Engineer: What are we starting from, and how does it sit?

Analyst: An antibody Fv against a helicase-associated domain-containing protein from Bacteroidota.

Target: MTQYKIDKLELLGIDWSIYVRPGWEKQYEELVRFKKKNGHCRVPQKFKENKSLANWVSIQRRDKYKLSEEQIEKLNAVGFIWKVLKR

Starting design: VH: EVQLLESGGGVVQPGGSLRLSCAASGFTSRFYEMNWVRQAPGRGLEWVSAILMNPTQTYYADSVKGRFTISRDNSKNTLYLQMNSLRAEDTAVYYCAKNDYDKDSGSSGDAMAYWGQGTLVTVSS VL: DIVMTQSPLSLPVTPGEPASISCRSSQSLLDDDGKIYLDWYLQKPGQSPQLLIYLASNRASGVPDRFSGSGSGTDFTLKISRVEAEDVGVYYCMQSLYAPLTFGQGTRLEIK

In silico complex, binder last:
């Protein structure tokens, strides 16, 4: 991505958090580790052991329309839970 | 423009099966929650089933669990409801509905903002 | 299942007058995220349902500002400040916090 395109998107107020992937991949790796340890992707909303992961999971659900096809496929592959309905 | 078109309704005997289809256009259905909602003649609305962005994440009303299966074919942009072991009480108009995201509020309140015209299922002997 | 109870079930109204519809849930619809998962739908005669209000108080796109929603916890109200002939139909509340999703039994609004 050229500096001109970055500057233009910033002028428009685009949320860069989705476009800056190194943080996303690190948190995805944390989700994979959570799944491996717990057998599921139901990260508690107030997860003291990893607040960053809990916040990240909530953001992915909130901002799902910003996700790329590749990101959606990766989340589906690990069993990411798109909606948390109560029983 | 978002359009939903249900089809596959008809008359069937108790114990029979039907598959309903909901052809979606104007959006990519795999990015949205999709629902089936039914309405028996002269009665209120009853939610039947939902499917999420991961098609293995599905929900069912108790009255249809084990008999109905919601699915989606993303290559055809089409939602399905496979209805088996049909009963008289399943007689209804069946609507498909698309949830929408309220971008302005930043909310995850995915409400059923778009509805099809419905397809009639009649279960009678 | 969460029971949604509407009152009244039938609501005759004189055009130009206000109307109020009550909806009660058997459990709180307020989630830890601070949102209230209560929606309102209108089904006009011969039509499919249409969304009016989401998250208790937000008007859906194209819905006139004479419609307003309020409430918290288990008690919710839909108000129409000045009823018009086009508002005739059946109004449903619905909760979307618990599986299965459940509707109220409906309130039929009619012109006297």
């Amino acid at each position: 991505m050229t500096q001109y395109k970055i500057d233009k998107l910033e002028l428009l107020g685009i949320d860069w958090s989705i476009y800056v992937r190194p943080g996303w991949e690190k948190q995805y790796e944390e989700l994979v580790r959570f799944k491996k340890k717990n057998g599921h992707c139901r990260v508690p909303q107030k997860f003291k052991e990893n607040k960053s992961l809990a916040n990240w999971v909530s953001i992915q659900r909130r901002d799902k329309y910003k996700l790329s096809e590749e990101q959606i496929e990766k989340l589906n592959a690990v069993g990411f839970i798109w909606k948390v309905l109560k029983r | 423009e978002v359009q939903l078109l249900e089809s596959g309704g008809g008359v069937v005997q108790p114990g029979g099966s039907l598959r309903l289809s909901c052809a979606a256009s104007g959006f990519t259905s795999r990015f949205y929650e999709m629902n089936w909602v039914r309405q028996a003649p002269g009665r209120g609305l009853e939610w039947v089933s939902a499917i999420l962005m991961n098609p293995t994440q599905t929900y069912y009303a108790d009255s249809v669990k084990g008999r109905f299966t919601i699915s989606r074919d993303n290559s055809k942009n089409t939602l399905y409801l496979q209805m088996n072991s049909l009963r008289a009480e399943d007689t209804a108009v069946y609507y498909c509905a698309k949830n929408d995201y309220d971008k302005d509020s930043g909310s995850s309140g995915d409400a059923m903002a778009y509805w099809g015209q419905g397809t009639l299922v009649t279960v009678s002997s | 299942d969460i029971v949604m109870t509407q009152s009244p079930l039938s609501l005759p109204v004189t055009p130009g007058e206000p109307a109020s519809i009550s909806c009660r849930s058997s459990q709180s619809l307020l989630d830890d995220d601070g949102k209230i998962y209560l929606d309102w739908y209108l089904q006009k005669p011969g039509q499919s349902p249409q969304l009016l209000i989401y998250l208790a108080s937000n008007r859906a796109s194209g819905v006139p500002d004479r419609f307003s929603g309020s409430g918290s916890g288990t008690d919710f109200t839909l108000k129409i400040s000045r009823v018009e002939a086009e508002d005739v139909g059946v109004y449903y509340c619905m909760q979307s916090l618990y599986a299965p999703l459940t509707f109220g039994q409906g309130t039929r609004l009619e012109i006297k």

The structures and binding effects are computed, not measured. Numbering is sequential along each chain; HC and LC mark the antibody's heavy and light chains, and unmarked residues are the target's.

The heavy chain covers a helical patch, with HC Met53 against Lys64, Ile72 and Trp82. The neighbouring loop, Phe80 to Lys86, offers backbone hydrogen bonds to both chains. Salt bridges join HC Arg30 to Glu69, HC Glu33 and HC Asp110 to Lys64, and LC Asp31 to Lys86.

Engineer: Would HC phenylalanine 31 to leucine, HC tyrosine 59 to arginine and LC alanine 99 to glutamine make binding worse or better?

Analyst: Better, as predicted, so this becomes the running best. HC Leu31 trades Ile72 for Glu69, HC Arg59 loses the tyrosine's hydrogen bond to the Lys83 backbone, and LC Gln99 keeps the alanine's contacts with Leu85 and Lys86. These contacts don't explain the gain.

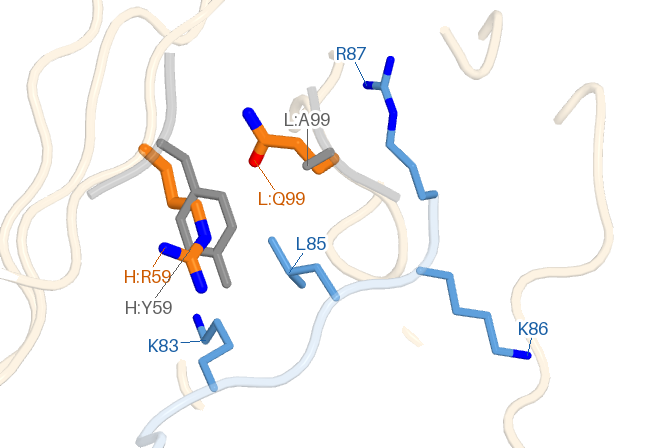
LC alanine 99 to glutamine and HC tyrosine 59 to arginine near Lys83, Leu85 and Lys86, with old side chains gray, new ones orange and target residues blue. In every panel, a dashed line is a polar contact in that particular model; the description keeps to bonds found in a majority of the models.

Engineer: What is expected from HC methionine 53 to phenylalanine, HC tyrosine 101 to arginine and LC glutamine 99 to alanine?

Analyst: Probably diminished binding. HC Phe53 adds Tyr65 but loses a backbone hydrogen bond to Asn76, while HC Arg101 stays on Tyr65. LC Ala99 leaves Leu85, and in the shifted pose Lys86 loses its bonds to LC Asp31 and LC Leu97.

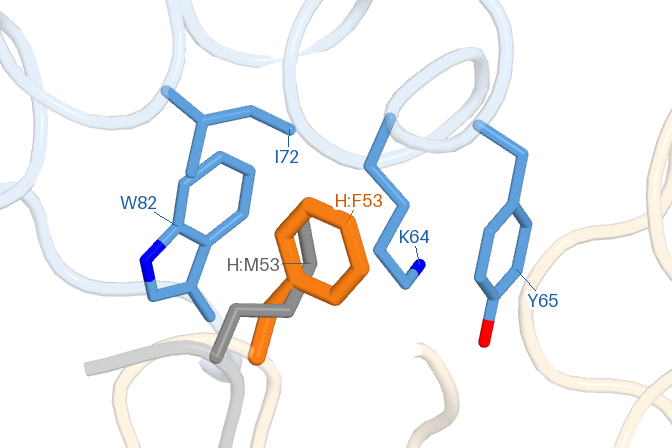
HC methionine 53 to phenylalanine among Lys64, Tyr65, Ile72 and Trp82.

Engineer: Tell me if HC methionine 53 to valine with LC aspartate 32 to serine compromises binding.

Analyst: Yes, predicted binding suffers. LC Ser32 gains a hydrogen bond to Gln45, but HC Val53 loses Ile72 and Asn76. Valine may be too short to span this patch.

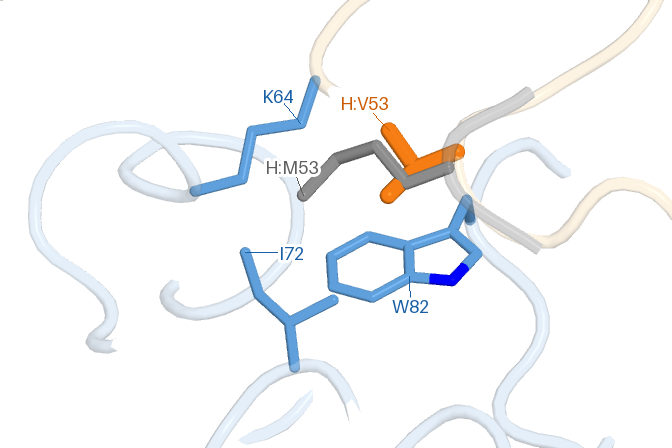
HC methionine 53 to valine beside Lys64, Ile72 and Trp82.

Engineer: Should HC asparagine 54 to glutamate with LC aspartate 31 to phenylalanine bind worse than the running best?

Analyst: Yes, far worse in the prediction, with no reliable placement. HC Asn54 rested on Asn76, and phenylalanine cannot replace the salt bridge from LC Asp31 to Lys86. Either edit could be responsible.

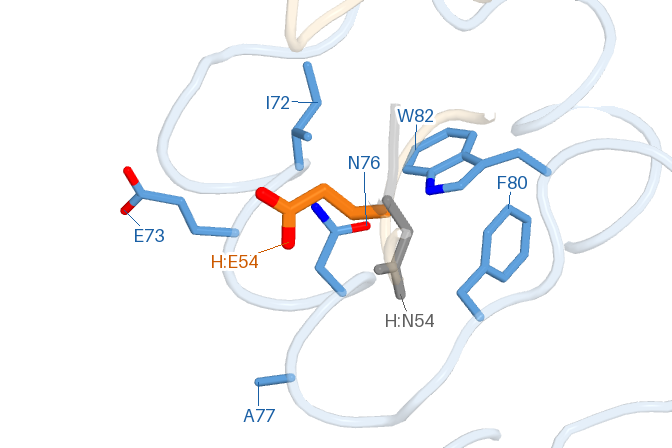
HC asparagine 54 to glutamate, overlaid on the earlier pose near Glu73, Asn76 and Trp82.

Engineer: Is HC methionine 53 to leucine with LC aspartate 31 to glutamine better, worse or the same?

Analyst: Predicted to be worse. HC Leu53 keeps methionine's contacts, but neutral LC Gln31 gives up Lys86. The pose shifts and LC Leu97 also releases that lysine, suggesting the salt bridge helps anchor the light chain.

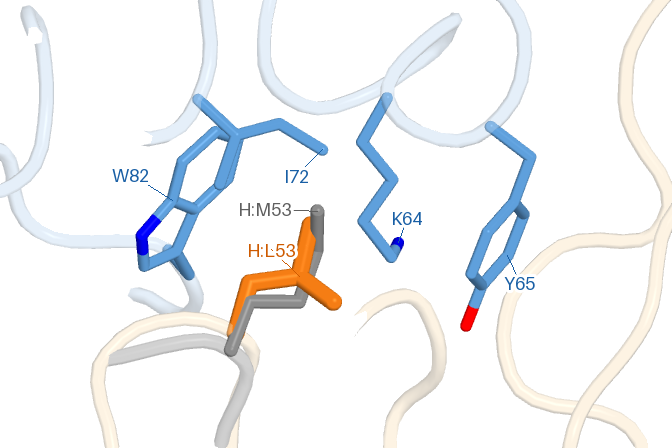
HC methionine 53 to leucine among Lys64, Ile72 and Trp82.

Engineer: Would HC tyrosine 101 to arginine with LC leucine 101 to isoleucine be a stronger or weaker candidate?

Analyst: Neither; it is modelled as about equivalent, so the running best stays. HC Arg101 lies against Tyr65 as the tyrosine did, which suits arginine's flat, charged tip. LC Ile101 loses only a glancing contact with Leu85.

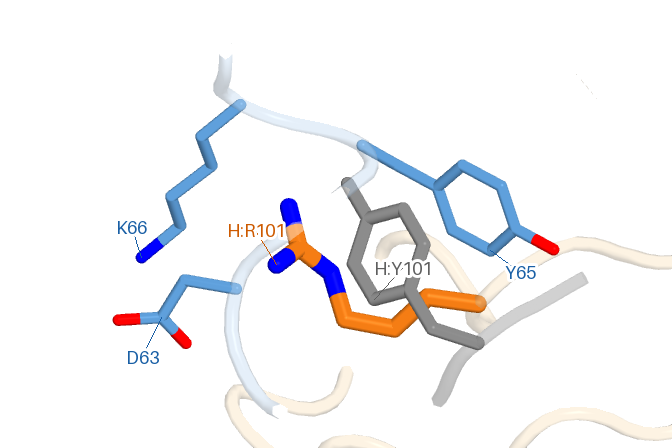
HC tyrosine 101 to arginine beside Tyr65 and Lys66.

Engineer: Would HC methionine 53 to tryptophan with LC aspartate 32 to serine worsen or improve binding?

Analyst: Worsen it greatly, by prediction. HC Trp53 keeps Lys64 and Trp82 but loses Ile72 and Asn76, and LC Ser32 finds no lasting partner. The valine variant shared that serine and fell less, so the double ring probably fits poorly.

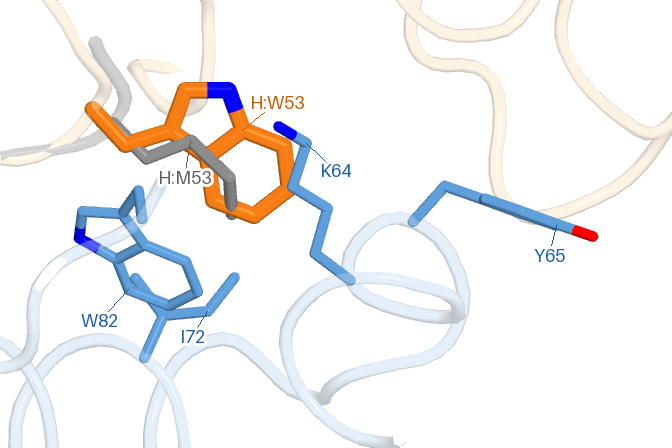
HC methionine 53 to tryptophan near Lys64, Ile72 and Trp82.

Engineer: What should we expect of HC arginine 30 to isoleucine, LC aspartate 31 to glutamine and LC tyrosine 98 to glutamine?

Analyst: Probably much weaker binding, with no dependable pose. HC Arg30 paired with Glu69 and Glu73, while LC Asp31 and LC Tyr98 held Lys86. Removing charge pairs at both ends of the site may be too much.

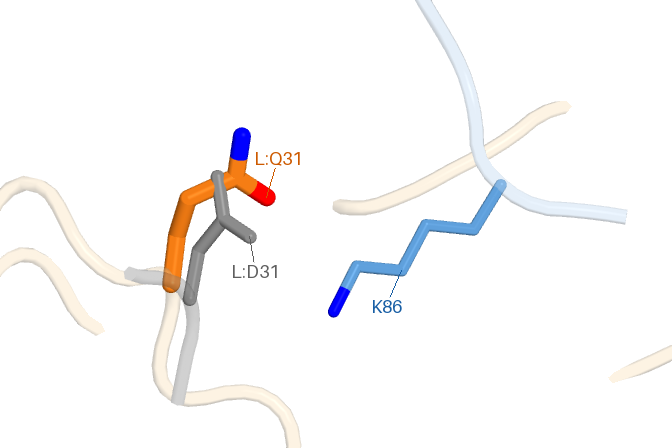
LC aspartate 31 to glutamine, overlaid on the earlier pose beside Lys86.

Engineer: Does HC arginine 30 to tyrosine with HC asparagine 54 to glutamine compromise binding?

Analyst: Yes, severely in the model, which finds no convincing pose. Tyrosine lacks the charge that matched Glu69 and Glu73, and glutamine may be too long where asparagine met Asn76.

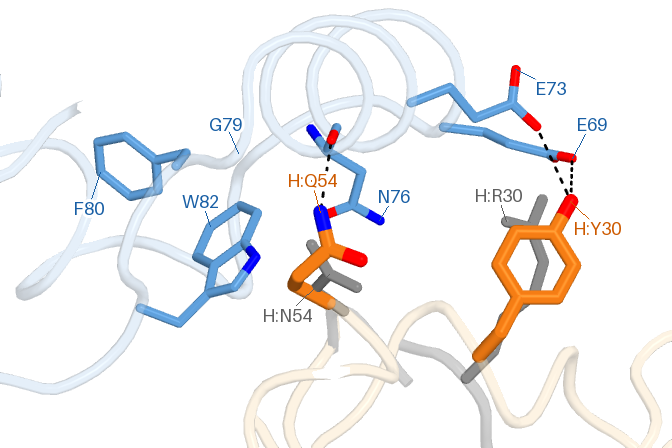
HC asparagine 54 to glutamine and HC arginine 30 to tyrosine near Glu69, Glu73 and Asn76.

Engineer: Should HC threonine 28 to aspartate, LC aspartate 31 to asparagine and LC serine 96 to threonine fall below the running best?

Analyst: Yes, predicted binding is far worse. HC Asp28 stays off the target, and LC Thr96 grazes Leu85 as serine did. LC Asn31 keeps aspartate's shape without its charge and merely brushes Lys86, while HC Asp110 loses Lys64. The broken salt bridges are the likeliest cause.

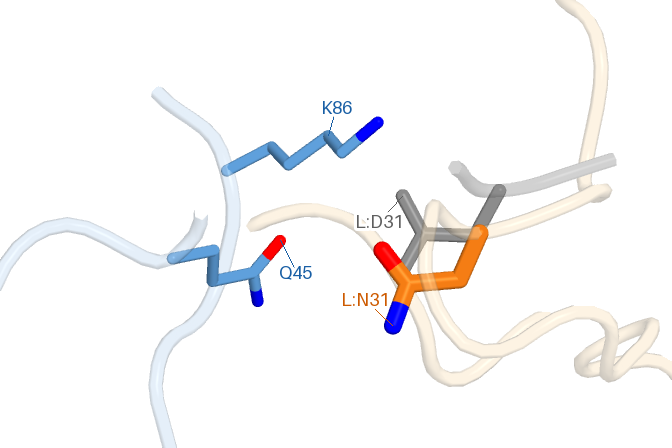
LC aspartate 31 to asparagine near Gln45 and Lys86.

Engineer: How does HC glutamine 57 to methionine with HC serine 107 to glutamine compare?

Analyst: Far worse, computationally. HC Gln57 hydrogen-bonded to the backbone of Phe80 and Trp82; methionine only leans on Gly79, Phe80 and Ile81. HC Gln107 loses a faint contact with Arg62. That exposed backbone seems to need a polar partner.

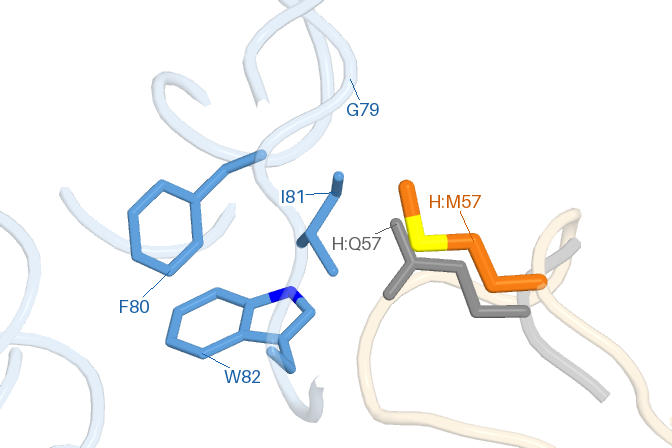
HC glutamine 57 to methionine along Gly79, Phe80, Ile81 and Trp82.

Engineer: Is HC methionine 53 to phenylalanine with LC glutamine 99 to alanine stronger or weaker?

Analyst: Much weaker, the prediction suggests. HC Phe53 keeps methionine's packing but loses the Asn76 bond, LC Ala99 leaves Leu85, and the pose shifts. The same pair did less badly with HC Arg101, hinting that the arginine helps in that setting.

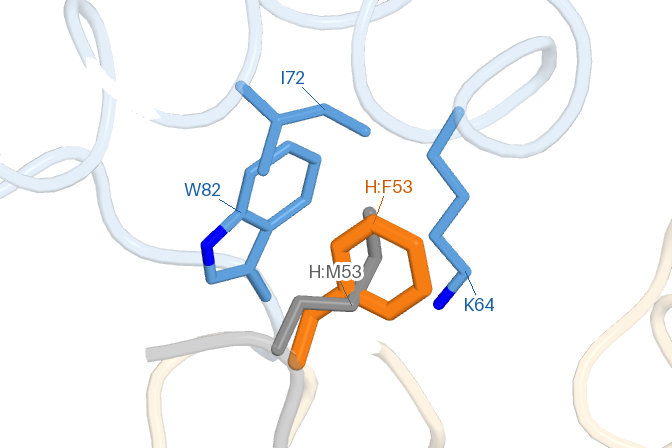
HC methionine 53 to phenylalanine beside Lys64, Ile72 and Trp82.

Engineer: Would HC asparagine 54 to threonine with HC tyrosine 101 to glutamate be worse or better?

Analyst: Far worse, as modelled, and the placement is uncertain. The old residues touched Asn76 and Tyr65. Branched threonine may fit badly, or glutamate may be a poor partner for an aromatic ring.

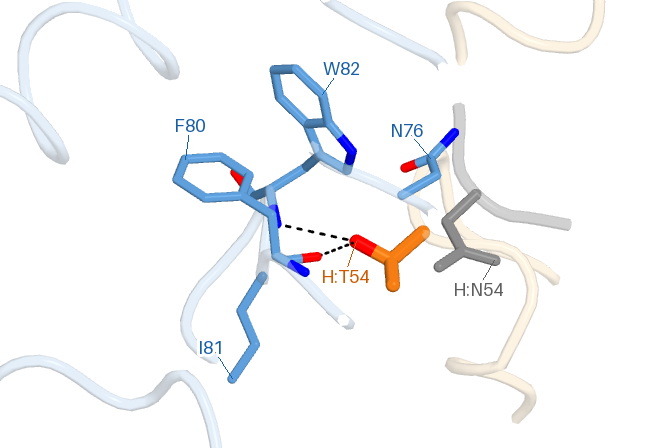
HC asparagine 54 to threonine near Asn76, Phe80 and Trp82.

Engineer: What is the expected outcome of HC leucine 31 to histidine with HC tyrosine 101 to arginine?

Analyst: Probably improved binding, and both edits enter the running best. HC His31 touches Ile72 as well as Glu69, and HC Arg101 holds Tyr65 despite the like charge of nearby Lys66. HC Tyr32 and HC Met53 also reach Tyr65. Histidine's small polar ring plausibly suits this partly charged, partly hydrophobic spot.

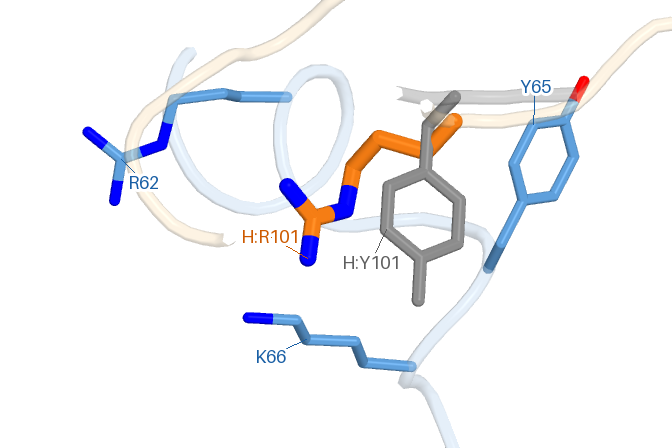
HC tyrosine 101 to arginine near Arg62, Tyr65 and Lys66.

Engineer: Tell me if HC tyrosine 32 to tryptophan with LC aspartate 33 to leucine compromises binding.

Analyst: No, predicted binding is about the same, and the running best stands. HC Trp32 leaves Tyr65, while LC Leu33 settles on Ser58, Ile59 and Arg62 where aspartate only skimmed Gln45. The pose shifts and two salt bridges go, so gains and losses may cancel.

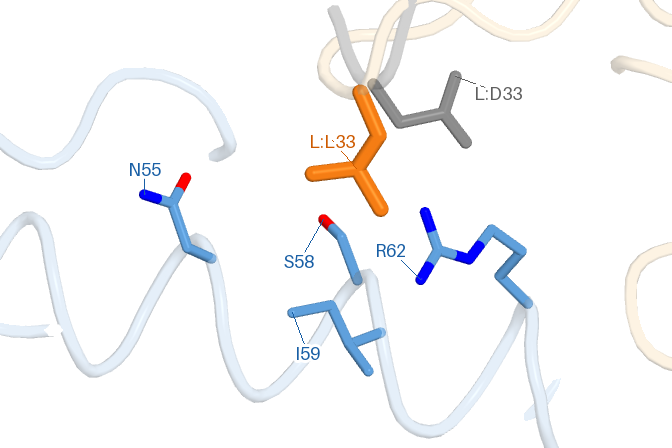
LC aspartate 33 to leucine near Ser58, Ile59 and Arg62, with the old binder overlaid on the new pose.

Engineer: Should HC leucine 52 to tryptophan with LC leucine 97 to tryptophan bind worse than the running best?

Analyst: Yes, it is predicted to be far worse, without a trustworthy pose. The leucines lay against Trp82 and Lys86 respectively, and larger rings may crowd that loop.

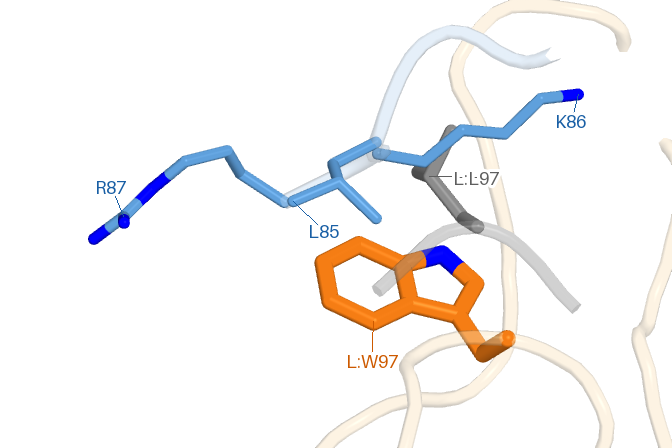
LC leucine 97 to tryptophan near Leu85, Lys86 and Arg87.

Engineer: Is HC histidine 31 to tyrosine with LC glutamine 99 to serine better, worse or the same?

Analyst: Worse, by prediction. HC Tyr31 adds a hydrogen bond to Glu73 and LC Ser99 keeps glutamine's contacts, but HC Arg30 loses its Glu69 salt bridge and HC Met53 leaves Tyr65. The new bond may come at its neighbours' expense.

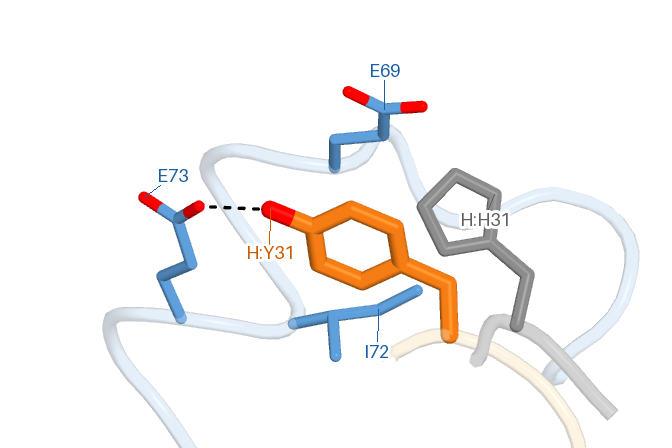
HC histidine 31 to tyrosine beside Glu69, Ile72 and Glu73.

Engineer: Would HC methionine 53 to phenylalanine with HC arginine 59 to tyrosine be stronger or weaker?

Analyst: Stronger in the model, making it the running best. HC Phe53 keeps all of methionine's contacts, including the Asn76 bond. HC Tyr59 holds the Lys83 backbone and Leu85, as arginine does in this background, without a positive charge beside the lysine. HC Arg30 moves its salt bridge to Glu73. Both earlier phenylalanine variants carried LC Ala99, so the ring's value probably depends on context.

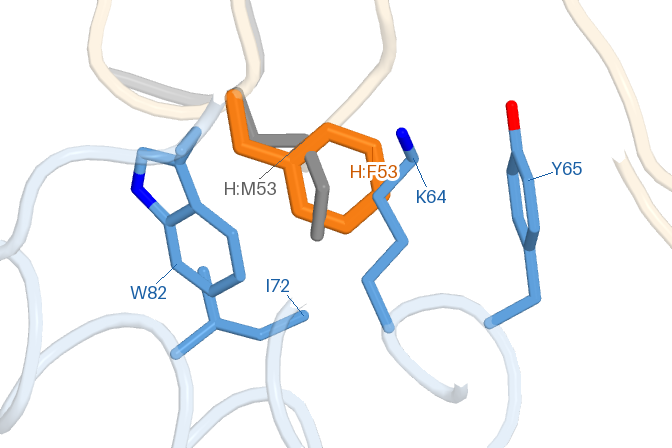
HC methionine 53 to phenylalanine among Lys64, Tyr65, Ile72 and Trp82.

Engineer: Which design is best overall?

Analyst: That one, predicted to bind far better than the start, with a confident interface. It differs by HC His31, HC Phe53, HC Arg101 and LC Gln99.

Final design: VH: EVQLLESGGGVVQPGGSLRLSCAASGFTSRHYEMNWVRQAPGRGLEWVSAILFNPTQTYYADSVKGRFTISRDNSKNTLYLQMNSLRAEDTAVYYCAKNDRDKDSGSSGDAMAYWGQGTLVTVSS VL: DIVMTQSPLSLPVTPGEPASISCRSSQSLLDDDGKIYLDWYLQKPGQSPQLLIYLASNRASGVPDRFSGSGSGTDFTLKISRVEAEDVGVYYCMQSLYQPLTFGQGTRLEIK

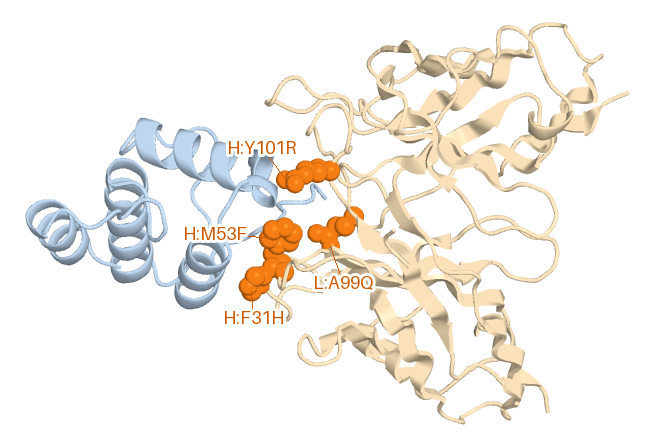
The final complex, with the target pale blue, the binder pale orange and side chains that differ from the start as orange spheres.

Engineer: What does this target want from a binder?

Analyst: The predictions favor a hydrophobic centre flanked by matched charges, though grouped edits leave individual credit uncertain. HC Phe53 covers Lys64, Tyr65, Ile72 and Trp82, supported by HC Leu52, HC His31 and HC Arg101. HC Arg30 meets the acidic Glu69 and Glu73, while HC Glu33, HC Asp110 and LC Asp31 answer the lysines. The loop's backbone takes hydrogen bonds from the polar side chains of HC Gln57 and HC Tyr59, and from the backbones of LC Leu97 and LC Gln99.

They disfavor removing the charge of HC Arg30 or LC Asp31, replacing HC Asn54 or HC Gln57, shrinking HC 53 to valine, and crowding the core or loop with tryptophan.